The target is a DUF4283 domain-containing protein from Brassicales.

Target sequence: MALQAMIVDESDDIESYSEPSLCLDKAKELLALINLPTGLLPLKDMTEVGYNKTKGFVWMRMRSKIEHTFREIGRKVIYDTEITAFVEDRRMKRLTGVKSKELMIWVPVNDIFIKEKDPEKITFANSTGLSRTFKVSAFQCGD

Starting minibinder: MPVREAKREARRELEALRPEAARKHPDFDNDGALRELEALPNDDESARFIEAAMPQYRRFISQ

In silico complex, binder last:
Amino acid sequence: MALQAMIVDESDDIESYSEPSLCLDKAKELLALINLPTGLLPLKDMTEVGYNKTKGFVWMRMRSKIEHTFREIGRKVIYDTEITAFVEDRRMKRLTGVKSKELMIWVPVNDIFIKEKDPEKITFANSTGLSRTFKVSAFQCGD
Amino acid sequence: MPVREAKREARRELEALRPEAARKHPDFDNDGALRELEALPNDDESARFIEAAMPQYRRFISQ
């Protein structure tokens, strides 16, 4: 199924951008809107960002894969050229295009969330039961 | 299981799998995996993480 078929319905409230500097700004704005840290997705060379507000679906496209190290927690993460997710307040679910290096193997990250009861911690999880929790401060973007 | 027991069992398994890892995945950093395992905090979350990760690790090595 093509991504466009998932995100397009004639009545949907859809916002998308293709200008590189605007894409990054809008991606950070989206993260802030759903109360996730803006450094969570340290993307660059973006070619598209979109948000289907009606379905809660987001997509982000980059020219190439990004490998990033979150130095405060010593974790390596790979972002593929396309990232998609369904979003809610403090959560990205059914996440695609993100892998974390765990015990030297790359495992998918499918769910990222902050619990209301513990707002200073962020959890990364996958569908096979892997879960790691870190301080939100490790993912803040320097302004 | 207690995190120290989980680490001990995982360390033993990583060492037992080392020959197969070297054959099938010559670029795999086994010593790095051992270092990361030992560096995990000694808490219940790490124990749960280890228990969930080892089946995925076994699958990776066996491929």
């Amino acid at each position: 199924m093509a991504l466009q078929a998932m995100i397009v319905d004639e009545s949907d409230d859809i916002e998308s951008y293709s200008e590189p500097s605007l894409c990054l700004d809008k991606a950070k704005e989206l993260l802030a809107l759903i109360n996730l840290p803006t450094g969570l997705l340290p993307l660059k060379d973006m070619t598209e960002v979109g948000y289907n507000k009606t379905k809660g679906f987001v997509w982000m496209r980059m020219r190439s894969k990004i490998e990033h190290t979150f130095r405060e927690i010593g974790r390596k993460v790979i972002y593929d050229t396309e990232i998609t997710a369904f979003v809610e307040d403090r959560r990205m679910k059914r996440l695609t295009g993100v892998k974390s290096k765990e015990l030297m193997i790359w495992v998918p990250v499918n769910d990222i969330f902050i619990k209301e009861k513990d707002p200073e911690k962020i959890t990364f999880a996958n569908s096979t039961g892997l879960s790691r929790t870190f301080k939100v401060s490790a993912f803040q973007c320097g302004d | 299981m207690p995190v120290r027991e989980a680490k001990r069992e995982a360390r033993r398994e990583l060492e037992a799998l080392r020959p197969e890892a070297a054959r099938k995945h010559p670029d795999f950093d086994n010593d790095g995996a051992l270092r990361e395992l030992e560096a995990l905090p000694n808490d219940d979350e790490s124990a749960r993480f280890i228990e969930a990760a080892m089946p995925q690790y076994r699958r990776f090595i066996s491929q």

Every structure here, and every verdict on whether a mutation helps binding, is computed rather than measured.

## Mutant 1

Once Gly32 to Phe and Ala33 to Val are introduced, the binder is predicted to bind more weakly. Both sit in helix 2, where Gly32 grazes target Met104 and Ala33 rests against target Leu103 and Met104. The mutant has no reliable bound structure, so crowding is only a guess. The starting design remains the parent, meaning the best design so far.

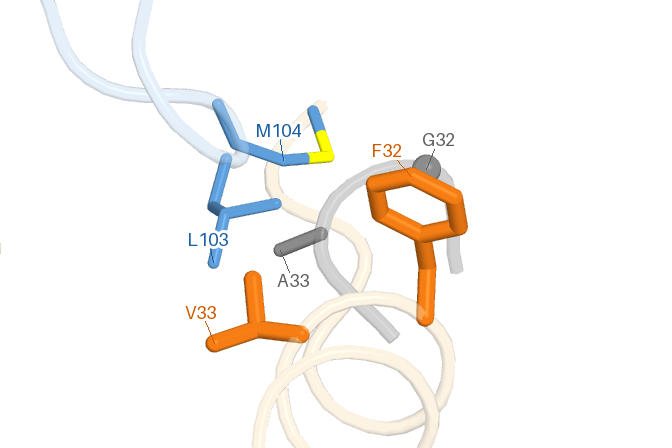
Gly32 to Phe and Ala33 to Val, with old side chains gray, new ones orange, and target Leu103 and Met104 blue. In every panel, a dashed line is a polar contact in that particular model; a bond that most other predictions lack is treated as absent in the text.

## Mutant 2

So, Phe49 to Tyr plus Gln56 to Leu versus the parent: the mutant is predicted to bind tighter. In helix 3, Tyr49 keeps the ring's contacts with target Glu102, Leu130 and Arg132, adds Leu103, and hydrogen bonds to Glu102. Leu56 gives up a hydrogen bond to target Thr128 but lies against Val107, Thr128 and Leu130, a largely nonpolar patch that plausibly suits leucine. Either mutation could be responsible, and both carry forward.

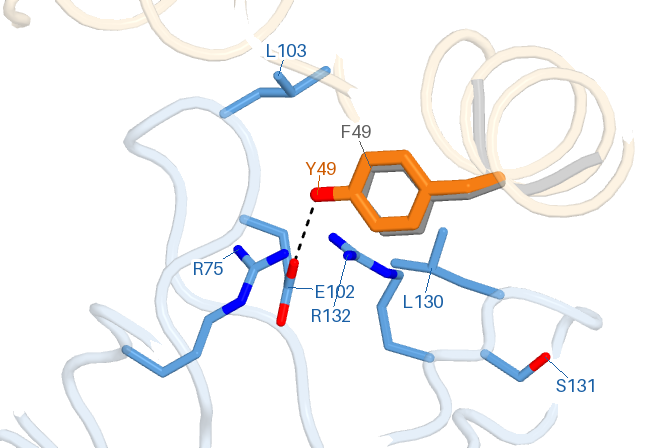
Phe49 to Tyr beside target Glu102, Leu103, Leu130 and Arg132.

## Mutant 3

Computed for Ala33 to Tyr with Leu40 to Asn: much weaker binding. Ala33 touches target Met104, while Leu40, in a binder loop, has no lasting contact. The mutant cannot be placed with confidence. The ring may not fit, or losing leucine may unsettle the binder's fold.

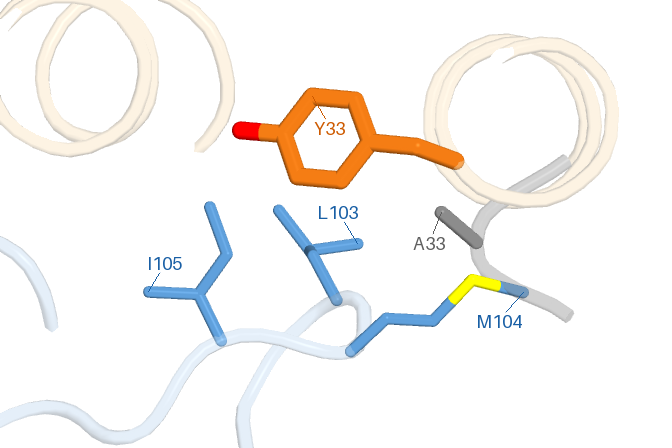
Ala33 to Tyr near target Leu103, Met104 and Ile105.

## Mutant 4

If you change Ala52 to Gln and Leu56 to Tyr, predicted binding goes down. Gln52, in helix 3, keeps target Leu130 and adds a hydrogen bond to the backbone of target Gly129. Tyr56, however, loses Leu130, which may cost more than the new bond returns.

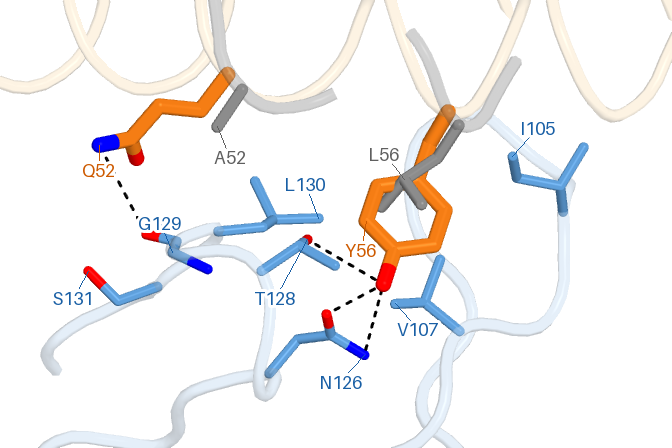
Ala52 to Gln and Leu56 to Tyr with target Val107, Thr128, Gly129 and Leu130.

## Mutant 5

With Asn30 to Leu and Phe60 to Tyr in place, the design becomes a weaker binder in the model. Position 30 stays off the target, either ring at 60 meets target Ile105, and binder Tyr57 even gains a hydrogen bond to the backbone of target Leu103. These contacts don't explain the drop.

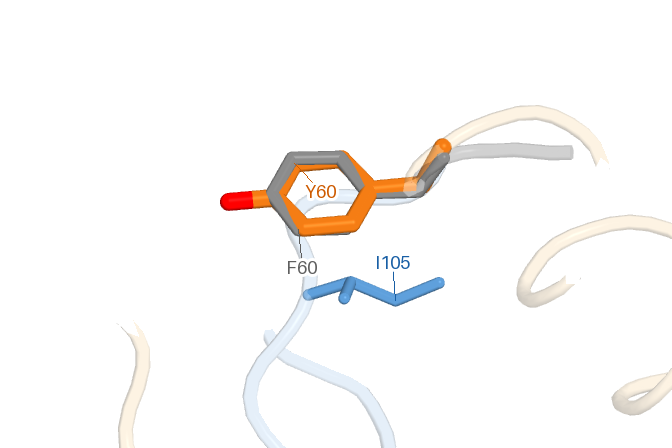
Phe60 to Tyr beside target Ile105.

## Mutant 6

Tyr49 to Phe plus Leu56 to Gly, set against the parent: predicted binding is far weaker. Phe49 packs as tyrosine did but cannot hydrogen bond to target Glu102. Gly56 abandons target Val107, Thr128 and Leu130, and glycine also tends to destabilize helices. A regained salt bridge from binder Glu36 to target Arg75 apparently cannot compensate.

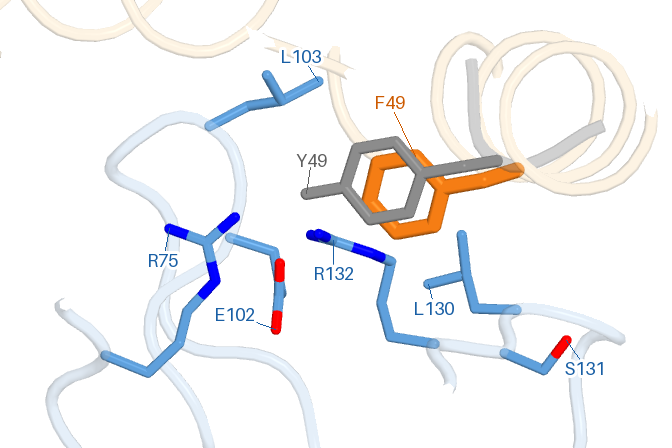
Tyr49 to Phe near target Glu102, Leu130 and Arg132.

## Mutant 7

The calculation for Asp29 to Asn with Ala53 to Lys gives much weaker binding. In the parent, loop residue Asp29 leans on target Met104, and Ala53 in helix 3 just reaches target Leu103 and Leu130. No trustworthy complex emerges, but burying a charge between those leucines would probably be costly.

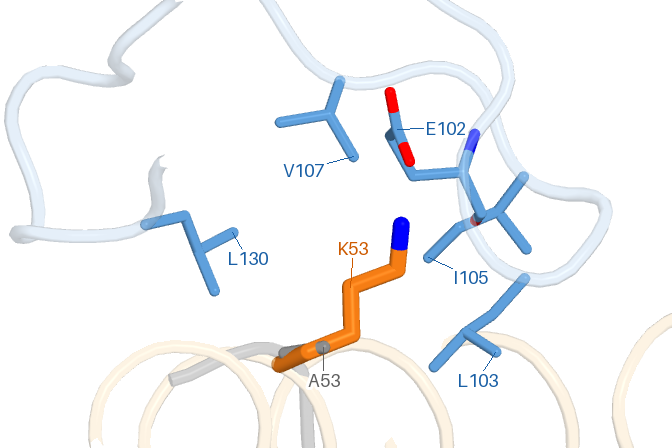
Ala53 to Lys among target Leu103, Ile105, Val107 and Leu130.

## Mutant 8

Change Tyr49 to Leu and Ala52 to Ser, and predicted binding falls sharply. Both new residues touch target Leu130, but Leu49 loses target Glu102, Leu103 and Arg132, hydrogen bond included. Leucine seems too short to span what the ring covers.

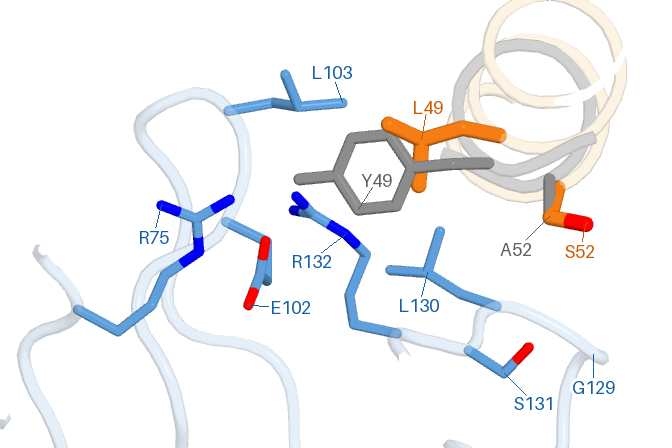
Tyr49 to Leu and Ala52 to Ser near target Glu102, Leu130 and Arg132.

## Mutant 9

Once Gly32 to Arg and Leu56 to Phe go in, the binder is expected to bind far more weakly. Arg32 settles on target Met104, but binder Asp29 loses that contact, and binder Glu36 loses its hydrogen bond to the backbone of target Leu103. Phe56, like Tyr56, misses target Leu130, suggesting that rings fit poorly here.

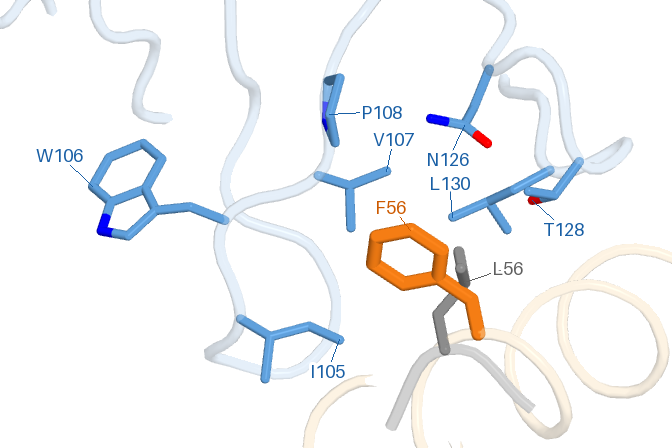
Leu56 to Phe with target Val107, Thr128 and Leu130.

## Mutant 10

Ala33 to Val plus Tyr49 to Gln versus the parent: the mutant is predicted to bind much more weakly. Its bound position is uncertain. Valine adds a branch beside target Met104, and glutamine removes the broad ring lying across target Leu130 and Arg132, so both could hurt.

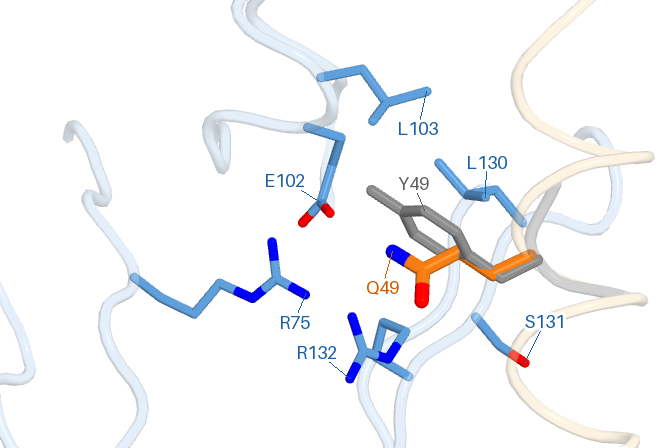
Tyr49 to Gln, overlaid on the parent's pose, near target Glu102, Leu130 and Arg132.

## Mutant 11

Computed for Leu40 to Met with Tyr49 to Trp: a large loss of binding. Met40 only brushes target Arg132. Trp49 keeps tyrosine's neighbors but not its hydrogen bond to target Glu102, and binder Glu36 now sits near that same negative charge. An aromatic ring alone may not be enough.

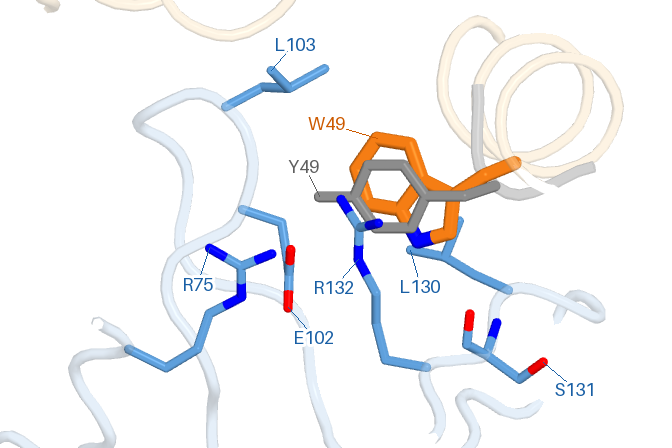
Tyr49 to Trp beside target Glu102, Leu103, Leu130 and Arg132.

## Mutant 12

If you switch Glu36 to Lys and Glu45 to Leu, modelled binding drops steeply. Lys36, in helix 2, still touches target Leu103 and Met104 but loses the hydrogen bond to the Leu103 backbone. Unlike glutamate, lysine's side chain cannot accept one. Leu45, in helix 3, gives up only a glancing contact with target Thr133.

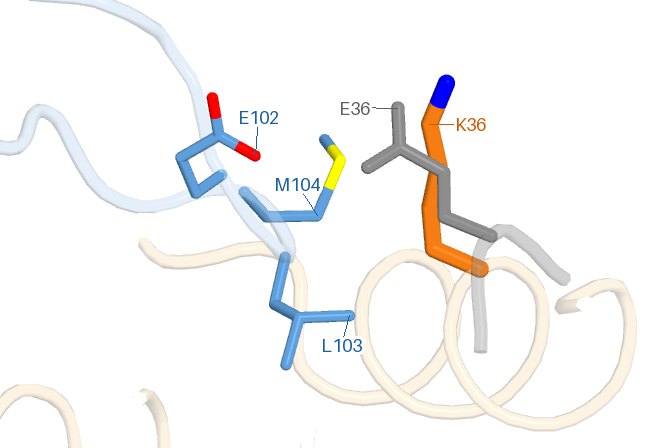
Glu36 to Lys near target Glu102, Leu103 and Met104.

## Mutant 13

After Ala33 to Trp and Glu45 to Tyr, the design is predicted to be a much weaker binder. Trp33 hydrogen bonds to the target backbone at Leu103, and Tyr45 does so at Ser131. Yet position 33 leaves target Met104, and binder Glu36 loses its own bond to Leu103. The bulky ring may disrupt a better arrangement.

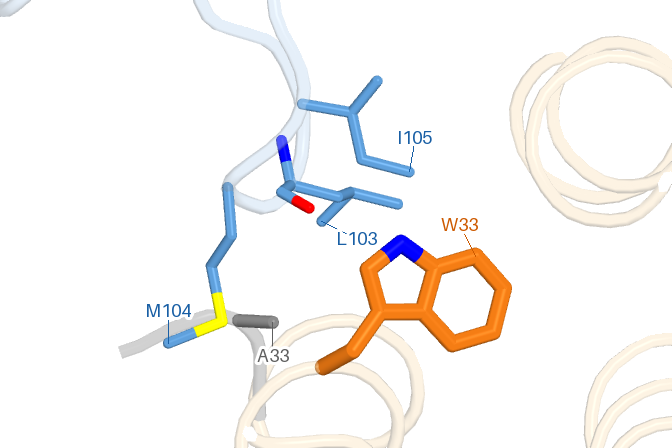
Ala33 to Trp with target Leu103, Met104 and Ile105.

## Mutant 14

Glu36 to Tyr plus Glu45 to Ser, compared with the parent: far weaker predicted binding. Tyr36 hydrogen bonds to target Arg75 instead of the Leu103 backbone, binder Tyr49 slips off Leu103, and Ser45 makes no stable contact. Again, the backbone bond looks hard to replace.

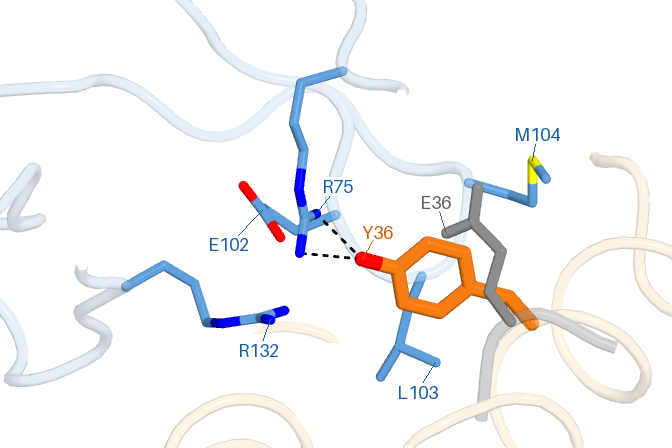
Glu36 to Tyr near target Arg75, Glu102 and Leu103.

## Mutant 15

The prediction for Gly32 to Ile with Glu45 to His is much weaker binding. The old residues only skim target Met104 and Thr133, respectively, and the mutant has no dependable pose, so contacts can't settle why. Position 32 may need to stay small.

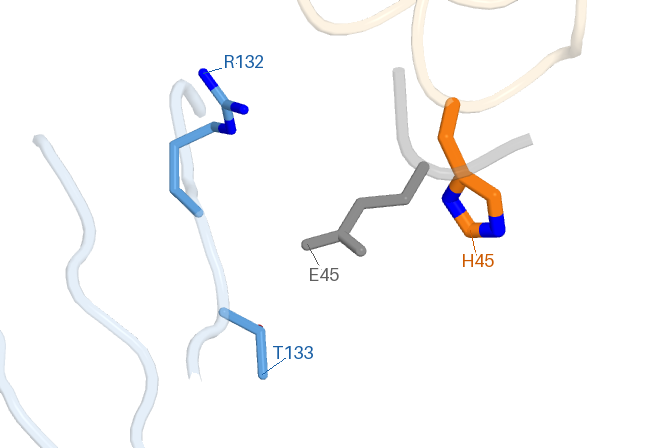
Glu45 to His beside target Arg132 and Thr133.

## Mutant 16

Mutate Glu36 to Pro and Tyr49 to His, and expected binding goes far down. This replaces the side chains that hydrogen bond to target Leu103 and Glu102, and proline may also distort helix 2. There is no convincing bound structure to test either explanation.

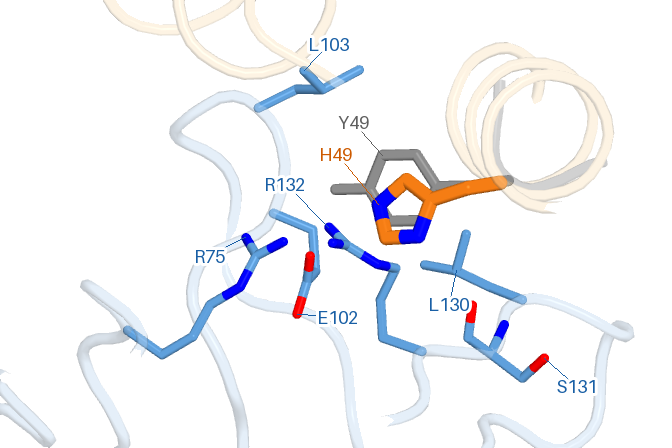
Tyr49 to His, overlaid on the parent's pose, near target Glu102, Leu130 and Arg132.

## Mutant 17

Once Phe28 to Tyr and Glu45 to Thr are introduced, the design is predicted to be a tighter binder. Loop residue Tyr28 keeps the ring against target Met104 and Ile105 and adds a hydrogen bond to the backbone of target Leu103, although binder Tyr49 loses touch with Leu103. Thr45 has no persistent contact, so the new bond is a plausible cause, but neither mutation is tested alone. Both carry forward.

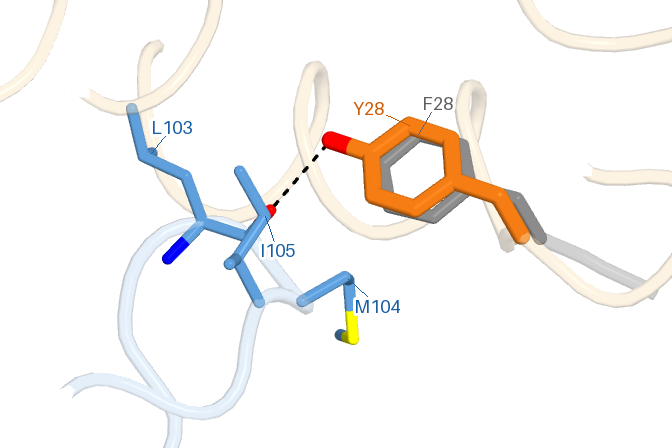
Phe28 to Tyr with target Leu103, Met104 and Ile105.

## Mutant 18

So, Ala53 to Met plus Tyr57 to Ile versus the new parent: they are predicted to bind about the same. Met53 reaches target Glu102, Leu103, Ile105, Val107 and Leu130. Ile57 keeps target Ile105 and adds Leu103, while binder Glu36 loses its packing against Leu103. The extra contact brings no clear benefit, and the parent stays.

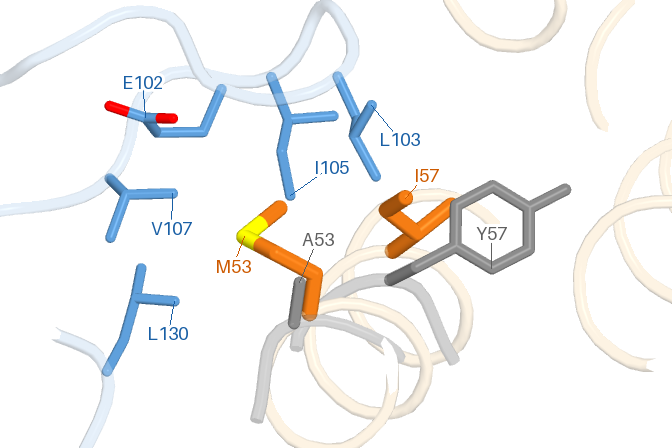
Ala53 to Met and Tyr57 to Ile among target Leu103, Ile105, Val107 and Leu130.

## Mutant 19

Computed for Ala52 to Phe with Arg59 to Tyr: weaker binding. Phe52 spreads from target Leu130 onto Glu102, Ser131 and Arg132, while Tyr59 drops a faint contact with target Thr128. Binder Tyr49 loses Leu130, and binder Glu36 loses its hold on target Leu103, so the ring at 52 may displace more useful contacts.

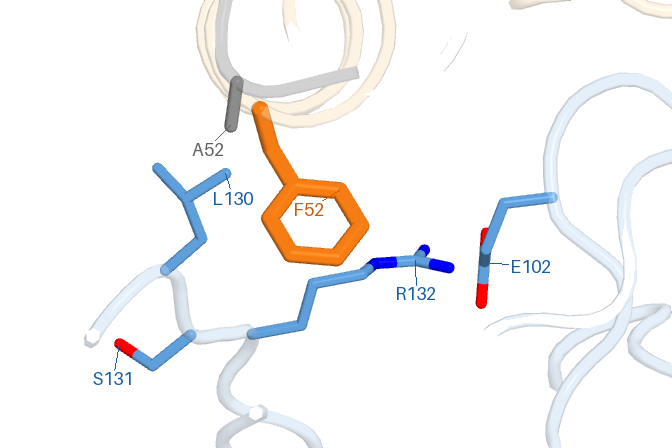
Ala52 to Phe near target Glu102, Leu130, Ser131 and Arg132, with the parent overlaid on the mutant's pose.

## What this target wants

Mutant 17 is the best of the series and is predicted to bind far better than the start. It carries Phe28 to Tyr, Glu45 to Thr, Phe49 to Tyr and Gln56 to Leu.

Final sequence: MPVREAKREARRELEALRPEAARKHPDYDNDGALRELEALPNDDTSARYIEAAMPLYRRFISQ

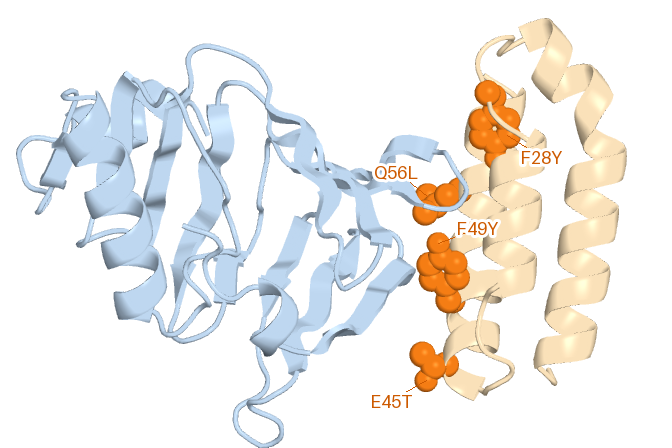
The final complex, with the target pale blue, the binder pale orange, and side chains that differ from the start as orange spheres.

The predictions favor a binder that covers the target's nonpolar side chains and hydrogen bonds to the polar groups beside them. Tyrosine does both at binder positions 28 and 49, bonding to the target's Leu103 backbone and Glu102, respectively. Glutamate at 36 also holds that backbone and forms a salt bridge with target Arg75. Leucine at 56 fits across target Val107, Thr128 and Leu130, while binder Tyr57 and Phe60 cover target Ile105 and binder Asp29 meets target Met104.

Because mutations come in pairs, lessons about single positions are inferences. Still, the predictions favor keeping binder Gly32, Ala33 and Ala52 small, and they weigh against lysine at 53, a ring or glycine at 56, and replacing Glu36 or Tyr49.